Scientist: How does a binder hold on to an exposed strand, where backbone groups need hydrogen-bond partners and greasy side chains sit among arginines? That is the problem posed by this site on an FAD-dependent oxidoreductase from Actinomycetes.

The target is: MVATGARLPAPWTGLVSGVRGEVLRLRSDDPPRRTVRGWVGGEAVYLVPRGDGRVVLGATSEAHAAPPVLTGGGTLRLLAAARAVWPALDRAELVEGTARDRPATADGLPLVGPSGVPGVVLAAGHYRHGVLLAPLTARLVADHLETGHVDPAVDPRRTTQGAP

The starting minibinder, of 77 residues, is: NLREEIERKGRILRRQLRAQGVSESQMQVSYDERRERVVVVVPSLEVTFYVYRHGDNFVVVAEYPNPDGRQFNININ

In silico complex, binder last:
């Protein structure tokens, strides 16, 4: 089974790409008490309180080919949106920033099933739903290993048919 | 004036909510003069939207009691 997140090895390179998600972790003496979602000049943002003044501020979403990094532009956009939505965060401590690629496929569905290489099963491309979908993915892999069944919606071979 | 601009943006918000399956009868709309914002309460979904101006931008905020609440795509610019 190959489950390597956003970057698959050959010969499966390109079946999954990265969508960068950047988040900032803040500490505030005046955090929101509930989850807040905002849209500022077309930019979406969320604020998730974690207790003890901690707040998760996210997220950027950008398609790219390079490895994920926390960018100055992403940080600027997130902080500007946070100030517009919850002004008290302008005085918050910026504790940490992280960036992760979320694995994505061309049609947005995961790849679960045969790889085209005997003995190799793919389980990749869950995008931002990997934790939620993990039980389903495990069941689909087990079904394939036991019976040879492949759910057509997630068949890794669905993207190679009809290629010029 | 500012109130007219915010109310116009509030109507755009409501149109987008209708396009996303929120009927007009589910929405309770008011204007908060003190805070200079439109308020749209959707009790059936347990969400409240606010529309206001901040600097050169118009802002929409959705306040949820549950972080896993229904998601919306909003752009009122």
């Amino acid at each position: 089974m190959v489950a390597t997140g956003a970057r698959l090895p050959a010969p499966w390179t390109g079946l999954v790409s990265g969508v960068r998600g950047e988040v900032l972790r803040l500490r505030s003496d005046d955090p929101p008490r509930r989850t807040v979602r905002g849209w500022v000049g077309g930019e979406a943002v969320y604020l998730v309180p974690r207790g003890d003044g901690r707040v998760v501020l996210g997220a950027t979403s950008e398609a790219h080919a390079a490895p994920p990094v926390l960018t100055g532009g992403g940080t600027l956009r997130l902080l500007a949106a946070a100030r517009a939505v919850w002004p008290a965060l302008d005085r918050a401590e910026l504790v940490e920033g992280t960036a992760r690629d979320r694995p994505a496929t061309a049609d947005g569905l995961p790849l679960v099933g045969p790889s085209g290489v005997p003995g190799v099963v793919l389980a990749a491309g869950h995008y931002r739903h990997g934790v939620l979908l993990a039980p389903l993915t495990a069941r689909l892999v087990a079904d394939h290993l036991e019976t040879g069944h492949v759910d057509p919606a997630v068949d890794p071979r669905r993207t190679t048919q009809g290629a010029p | 004036n500012l109130r007219e601009e915010i109310e116009r943006k509030g109507r755009i918000l409501r149109r987008q909510l209708r396009a996303q399956g929120v009927s007009e009868s589910q929405m309770q709309v008011s204007y908060d003069e003190r805070r200079e914002r439109v308020v749209v309460v959707v009790p059936s979904l347990e969400v409240t939207f606010y529309v206001y101006r901040h600097g050169d931008n118009f802002v929409v905020v959705a306040e949820y009691p549950n972080p896993d609440g229904r998601q919306f795509n909003i752009n009122i610019n």

Colleague: All structures and outcomes here are computed, and no statement about binding has been tested by experiment. At the start, the binder's fourth strand pairs with the target, the backbones of V60, A62 and Y64 bonding to target W39, R37 and T35, respectively. Its third strand meets a target helix at R83 and A84. Each mutant is built on, and compared with, the best design so far, the template.

Scientist: What does A62P+E63M do in the fourth strand?

Colleague: It scores below the template. Proline still touches target W39 but has no amide hydrogen, and the backbone bond to target R37 disappears. Binder Y64 also stops leaning on that arginine. Position 63 has little contact either way, so broken strand pairing is the likelier cause, though the mutations are not separated.

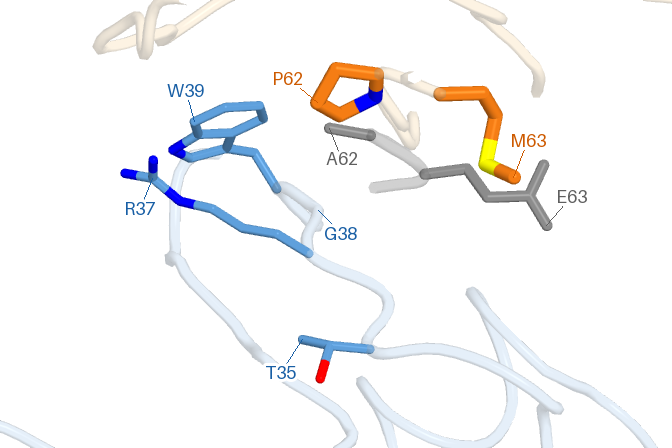
A62P+E63M beside target T35, R37, G38 and W39, with old side chains gray, new ones orange and target residues blue. The close-ups each come from a single predicted structure, whose polar contacts are dashed; a bond that most other predictions lack is treated as absent in the text.

Scientist: And F58Y+Y64W, toward opposite ends of that strand?

Colleague: Predicted affinity is about unchanged, so the template stays. Position 58 only grazes the target with either ring. W64 gives up the backbone bond to target T35 and the contact with R37. New contacts, from binder Q71 and N75 to target R37 and G42, may compensate.

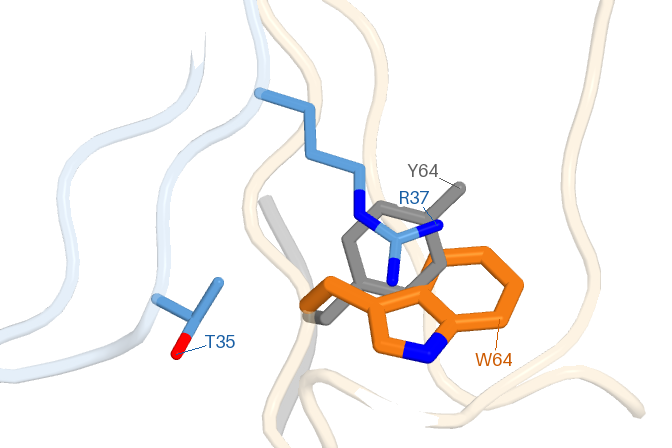
Y64W with target T35 and R37.

Scientist: What about I74Y, in the loop after the strand?

Colleague: Predicted affinity decreases sharply. I74 rests against target W39, whereas the tyrosine mutant cannot be placed reliably. A larger ring with a polar tip may not fit there, but the uncertain structure makes that a guess.

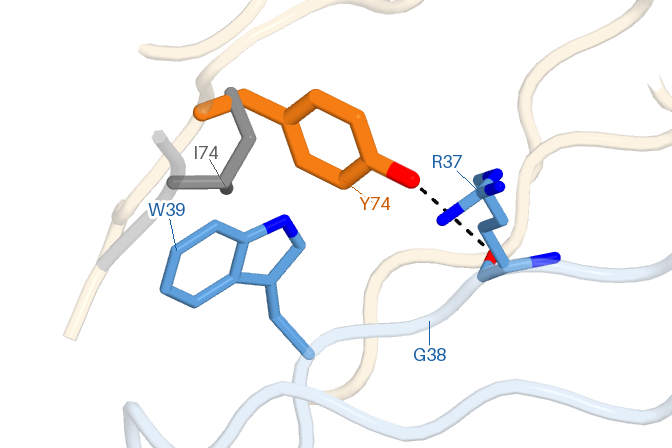
I74Y near target R37, G38 and W39.

Scientist: Suppose the third and fourth strands change together, with Y52H+F58Y.

Colleague: That scores level with the template and is not kept. The shorter histidine loses Y52's hydrogen bond to the backbone of target A84, and Y58 remains marginal. Binder V59 gains contact with target A84 and V85, perhaps offsetting the loss.

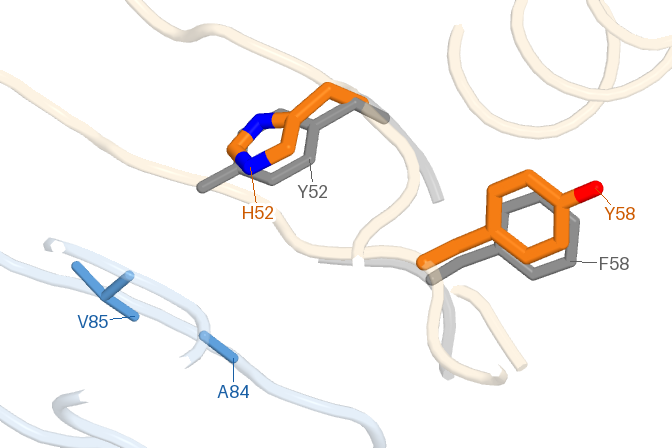
Y52H+F58Y with target A84 and V85.

Scientist: How does V61Y+P67Q fare, in the fourth strand and the following loop?

Colleague: It makes no appreciable difference and is set aside. V61 touches target V85, and tyrosine extends that to V36 and W86. Where proline hardly reaches the target, Q67 hydrogen-bonds to its T35 and R50 and touches its V48. These added contacts do not explain the flat result.

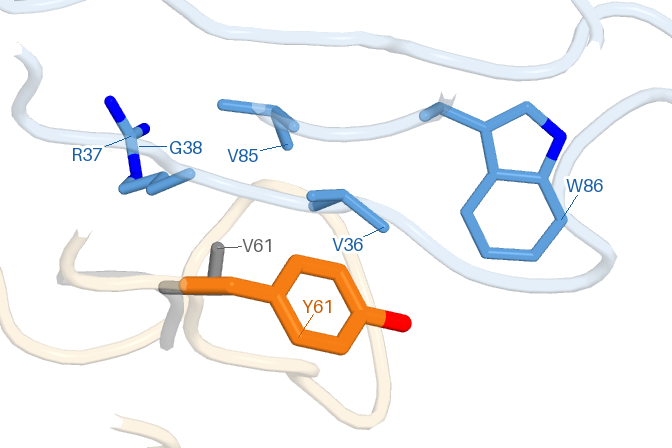
V61Y among target V36, R37, G38, V85 and W86.

Scientist: And V59D+N77T, in the fourth strand and at the C-terminus?

Colleague: The pair is expected to hurt. D59 still lies against target V40, but binder N57 loses that contact, and T77 lets go of target G41. A carboxylate against a nonpolar side chain is probably costly to strip of water, though the loosened terminus could also matter.

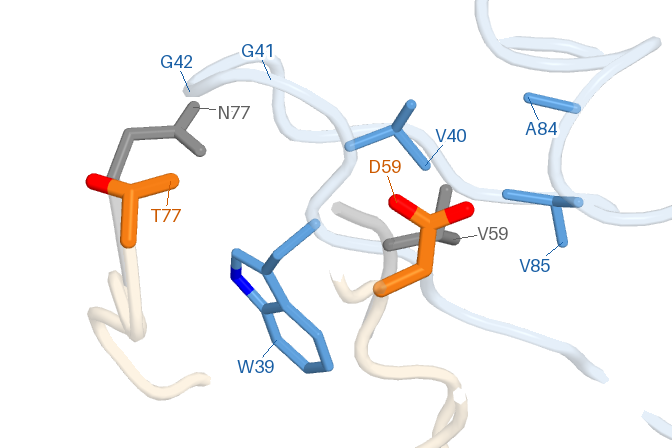
V59D+N77T with target W39, V40, G41, G42, A84 and V85.

Scientist: What happens on reversing a loop charge with R70E?

Colleague: Predicted affinity holds steady, and R70 stays. Neither side chain makes lasting contact with the target, which probably explains the indifference.

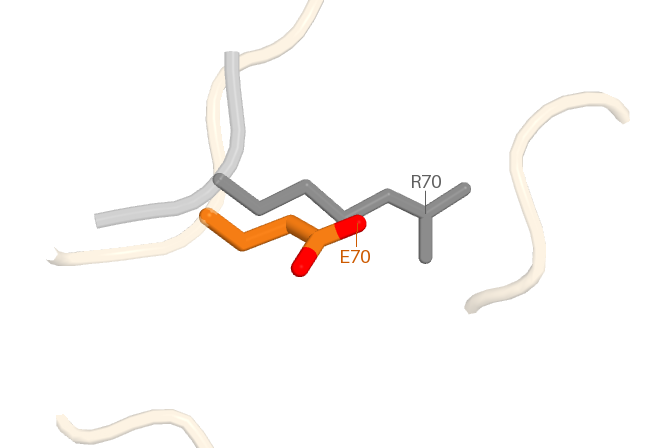
R70E, with no target residue near enough to draw.

Scientist: And E4Q+Q28R, in the first helix and first strand?

Colleague: The mutant ties with the template and is not adopted. Both positions are off the interface before and after, and the extra positive charge brings no evident benefit.

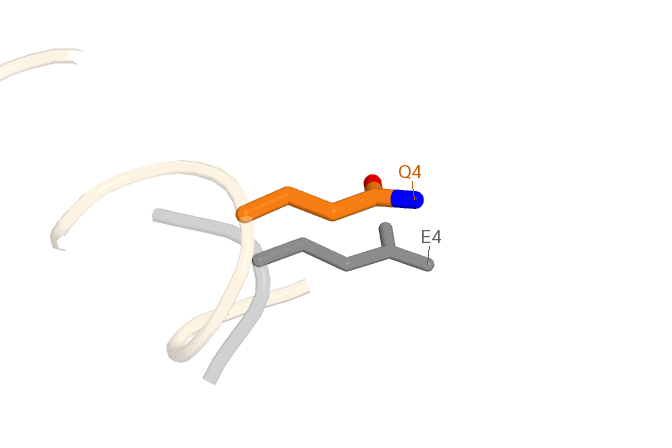
E4Q, with no target residue within drawing range.

Scientist: What comes of Y52R+V59F, in the third and fourth strands?

Colleague: Predicted affinity decreases. Position 52 moves its hydrogen bond from the backbone of target A84 to V85, and F59 reaches both while keeping target V40. Despite other gains, binder N57, Q71 and N77 lose their packing on target V40, R37 and G41. The new side chains may be displacing their neighbours, but neither can be blamed alone.

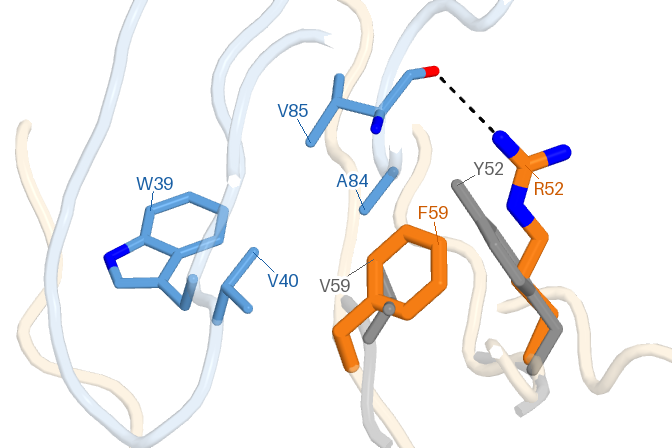
Y52R+V59F beside target W39, V40, A84 and V85.

Scientist: How about Q71M+F72Q in the loop?

Colleague: It scores far below the template. Q71's contact with target R37 goes, as does F72's light touch on target W39. The binder shifts position, and its N77 leaves target G41. This loop plausibly helps to seat the whole interface.

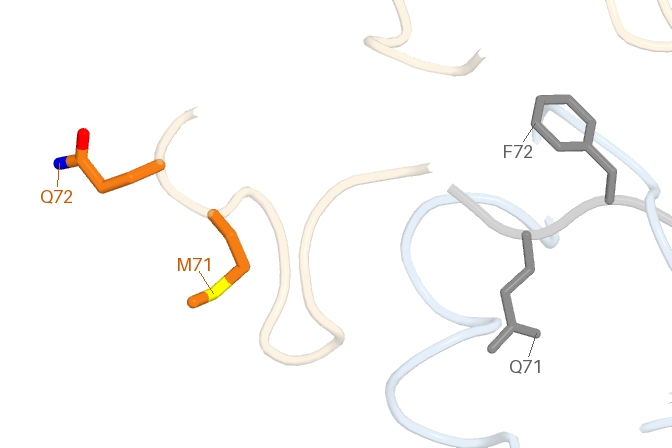
Q71M+F72Q, with the old binder laid onto the new pose and no target residue close enough to draw.

Scientist: What does N57E do, early in the fourth strand?

Colleague: It is expected to be neutral, so N57 remains. Glutamate trades contact with target V40 for a hydrogen bond to the G41 backbone. Binder Y52 gains a bond to target V85 while binder N77 loses its contact, apparently an even exchange.

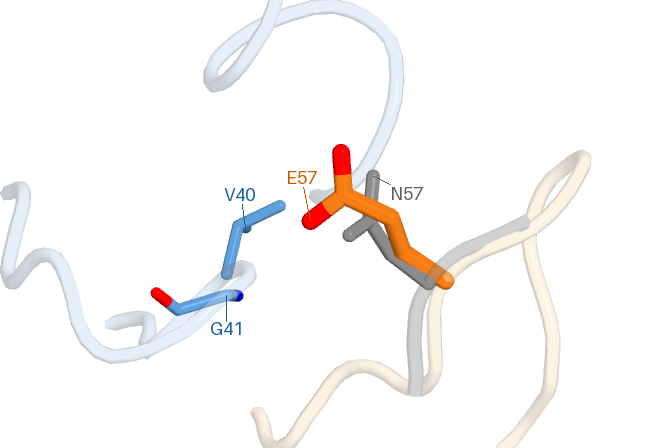
N57E with target V40 and G41.

Scientist: And H54F+V60A, in the third and fourth strands?

Colleague: This mutant scores above the template and replaces it. F54 covers target R83 and A84 as histidine does, and its nonpolar ring may better suit the alanine and the arginine's hydrocarbon stem. A60 keeps the backbone bond to target W39 but packs less against it, possibly easing crowding. Either mutation could be responsible.

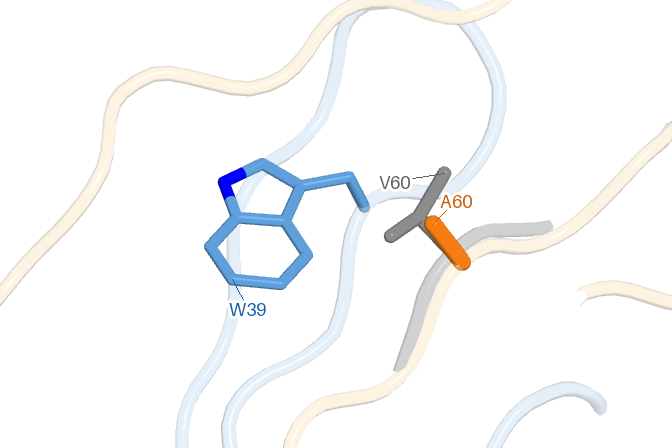
V60A beside target W39.

Scientist: On that template, what about V61Y+Q71D, in the strand and loop?

Colleague: Predicted affinity decreases. Y61 adds target V36 to its contact with V85, and D71 replaces packing against target R37 with a salt bridge. Those look favourable, so the contacts leave the result unexplained, although exposed salt bridges often barely repay the water they displace.

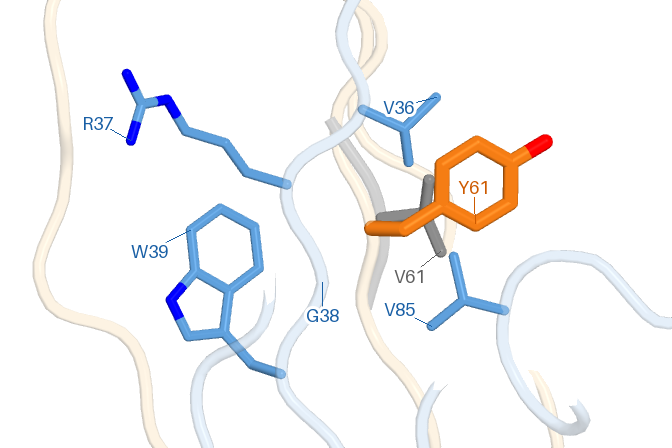
V61Y with target V36, R37, G38, W39 and V85.

Scientist: What does A62R do in the middle of the pairing strand?

Colleague: It is expected to hurt badly. Arginine retains alanine's backbone bond to target R37 and contact with W39. However, binder Y64 loses its backbone bond to target T35, and binder Q71 comes off target R37. A long cation beside the target's own arginine probably brings both crowding and repulsion.

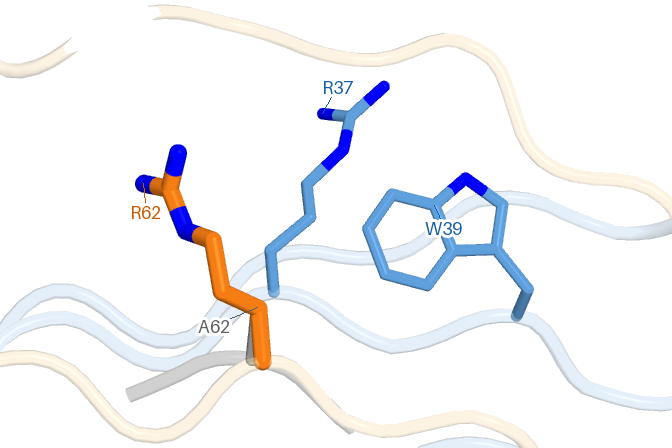
A62R next to target R37 and W39.

Scientist: And F58W+N73D, in the strand and loop?

Colleague: Predicted affinity increases, making this the template. F58 only brushes target W39 and G41, but W58 forms a backbone bond with that glycine, extending the strand pairing. The indole presumably helps position the main chain. Binder E46 and Q71 also gain hydrogen bonds to target R34 and R37. Position 73 has no stable contact either way, but its new charge could still contribute.

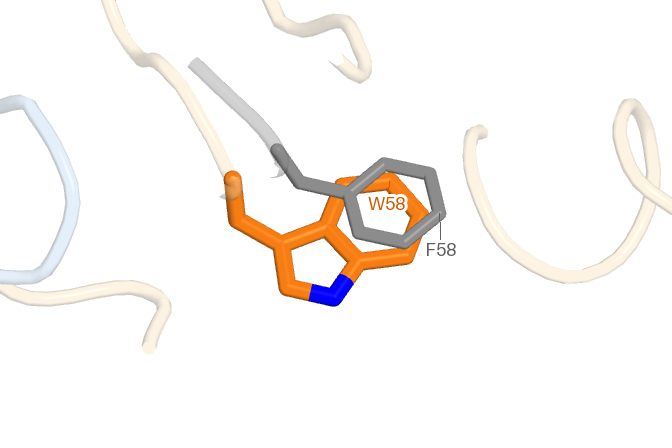
F58W, with no target residue close enough to be shown.

Scientist: What if two of those strand positions change again, with F54M+W58L?

Colleague: The mutant scores far below the template. M54 keeps target A84 but loses R83, while L58 loses the backbone bond to target G41 and only skims W39. Binder E46 and N77 lose contacts too. Broad rings seem useful at one or both positions, though their shares cannot be separated.

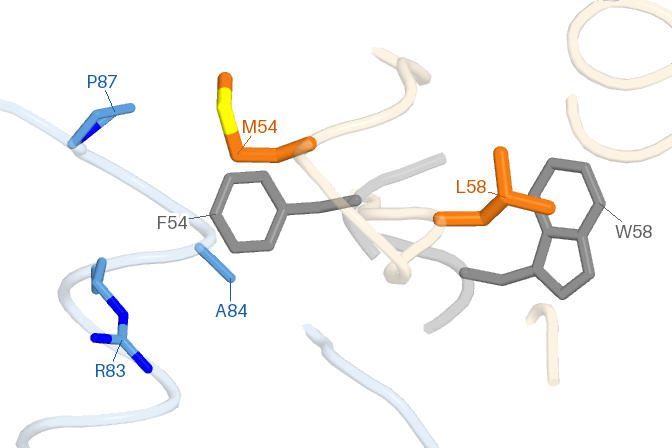
F54M+W58L with target R83, A84 and P87.

Scientist: How does P65E fare, just past the fourth strand?

Colleague: It is expected to help, and it joins the template. Proline by now only grazes target R34, as does glutamate. Binder E63 gains contact with that arginine, while binder E46 loses its bond to it. The contacts offer no clear explanation, but longer-range charge attraction or a freer backbone could be at work.

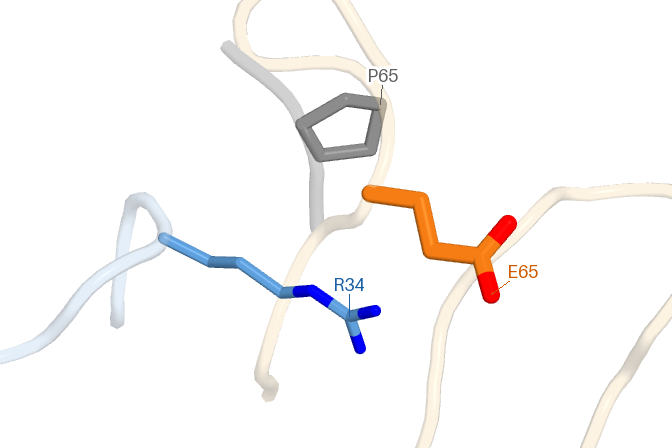
P65E near target R34.

Scientist: And E65Y+F72L, both in the loop?

Colleague: Predicted affinity stays about the same, so the template stands. Y65 lies against target R34, and L72 makes a backbone hydrogen bond to target R37, where their predecessors hardly touch. Binder E63 and D73 gain salt bridges to those arginines, while binder Q71 loses its hydrogen bond. Position 65 evidently need not be acidic, at least alongside L72.

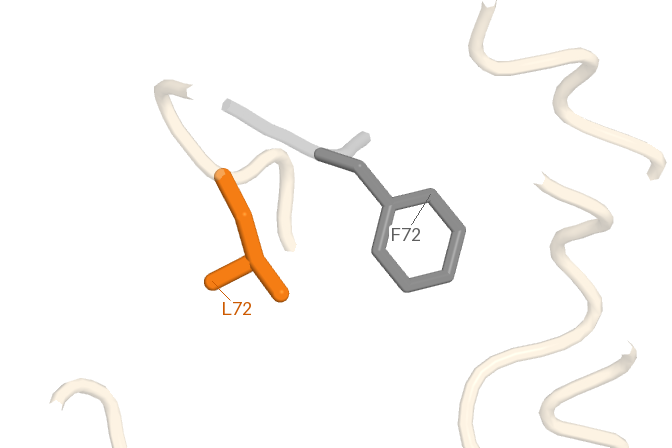
F72L, with no target residue near enough to appear.

Scientist: Which design is best overall?

Colleague: The one carrying H54F+F58W+V60A+P65E+N73D. It scores far above the start, and its interface is predicted with confidence.

Its sequence is: NLREEIERKGRILRRQLRAQGVSESQMQVSYDERRERVVVVVPSLEVTFYVYRFGDNWVAVAEYENPDGRQFDININ

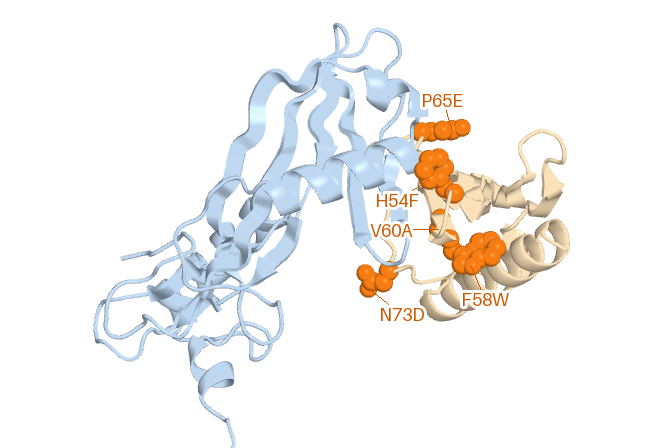
The final complex, with the target pale blue, the binder pale orange and side chains that differ from the start as orange spheres.

Scientist: So what does this target want from a binder?

Colleague: The predictions favor a long paired strand, with the backbones of binder W58, A60, A62 and Y64 bonded to target G41, W39, R37 and T35. They favor tryptophan at 58, small residues at 60 and 62, and nonpolar F54 against the target helix, although 54, 58 and 60 are judged only through paired mutations. Valines suffice at 59 and 61, against target V40 and V85. In the loop, they favor Q71 on target R37, I74 on target W39, and glutamate over proline at 65.

They argue against arginine at binder position 62 and tyrosine at 74. With less certainty about individual mutations, they also disfavor proline at 62, charge or bulk at 59, replacing Q71, and removing the rings at 54 and 58 together. Extra contacts alone often leave predicted affinity no higher, so the priority is intact strand pairing with side chains that fit around it.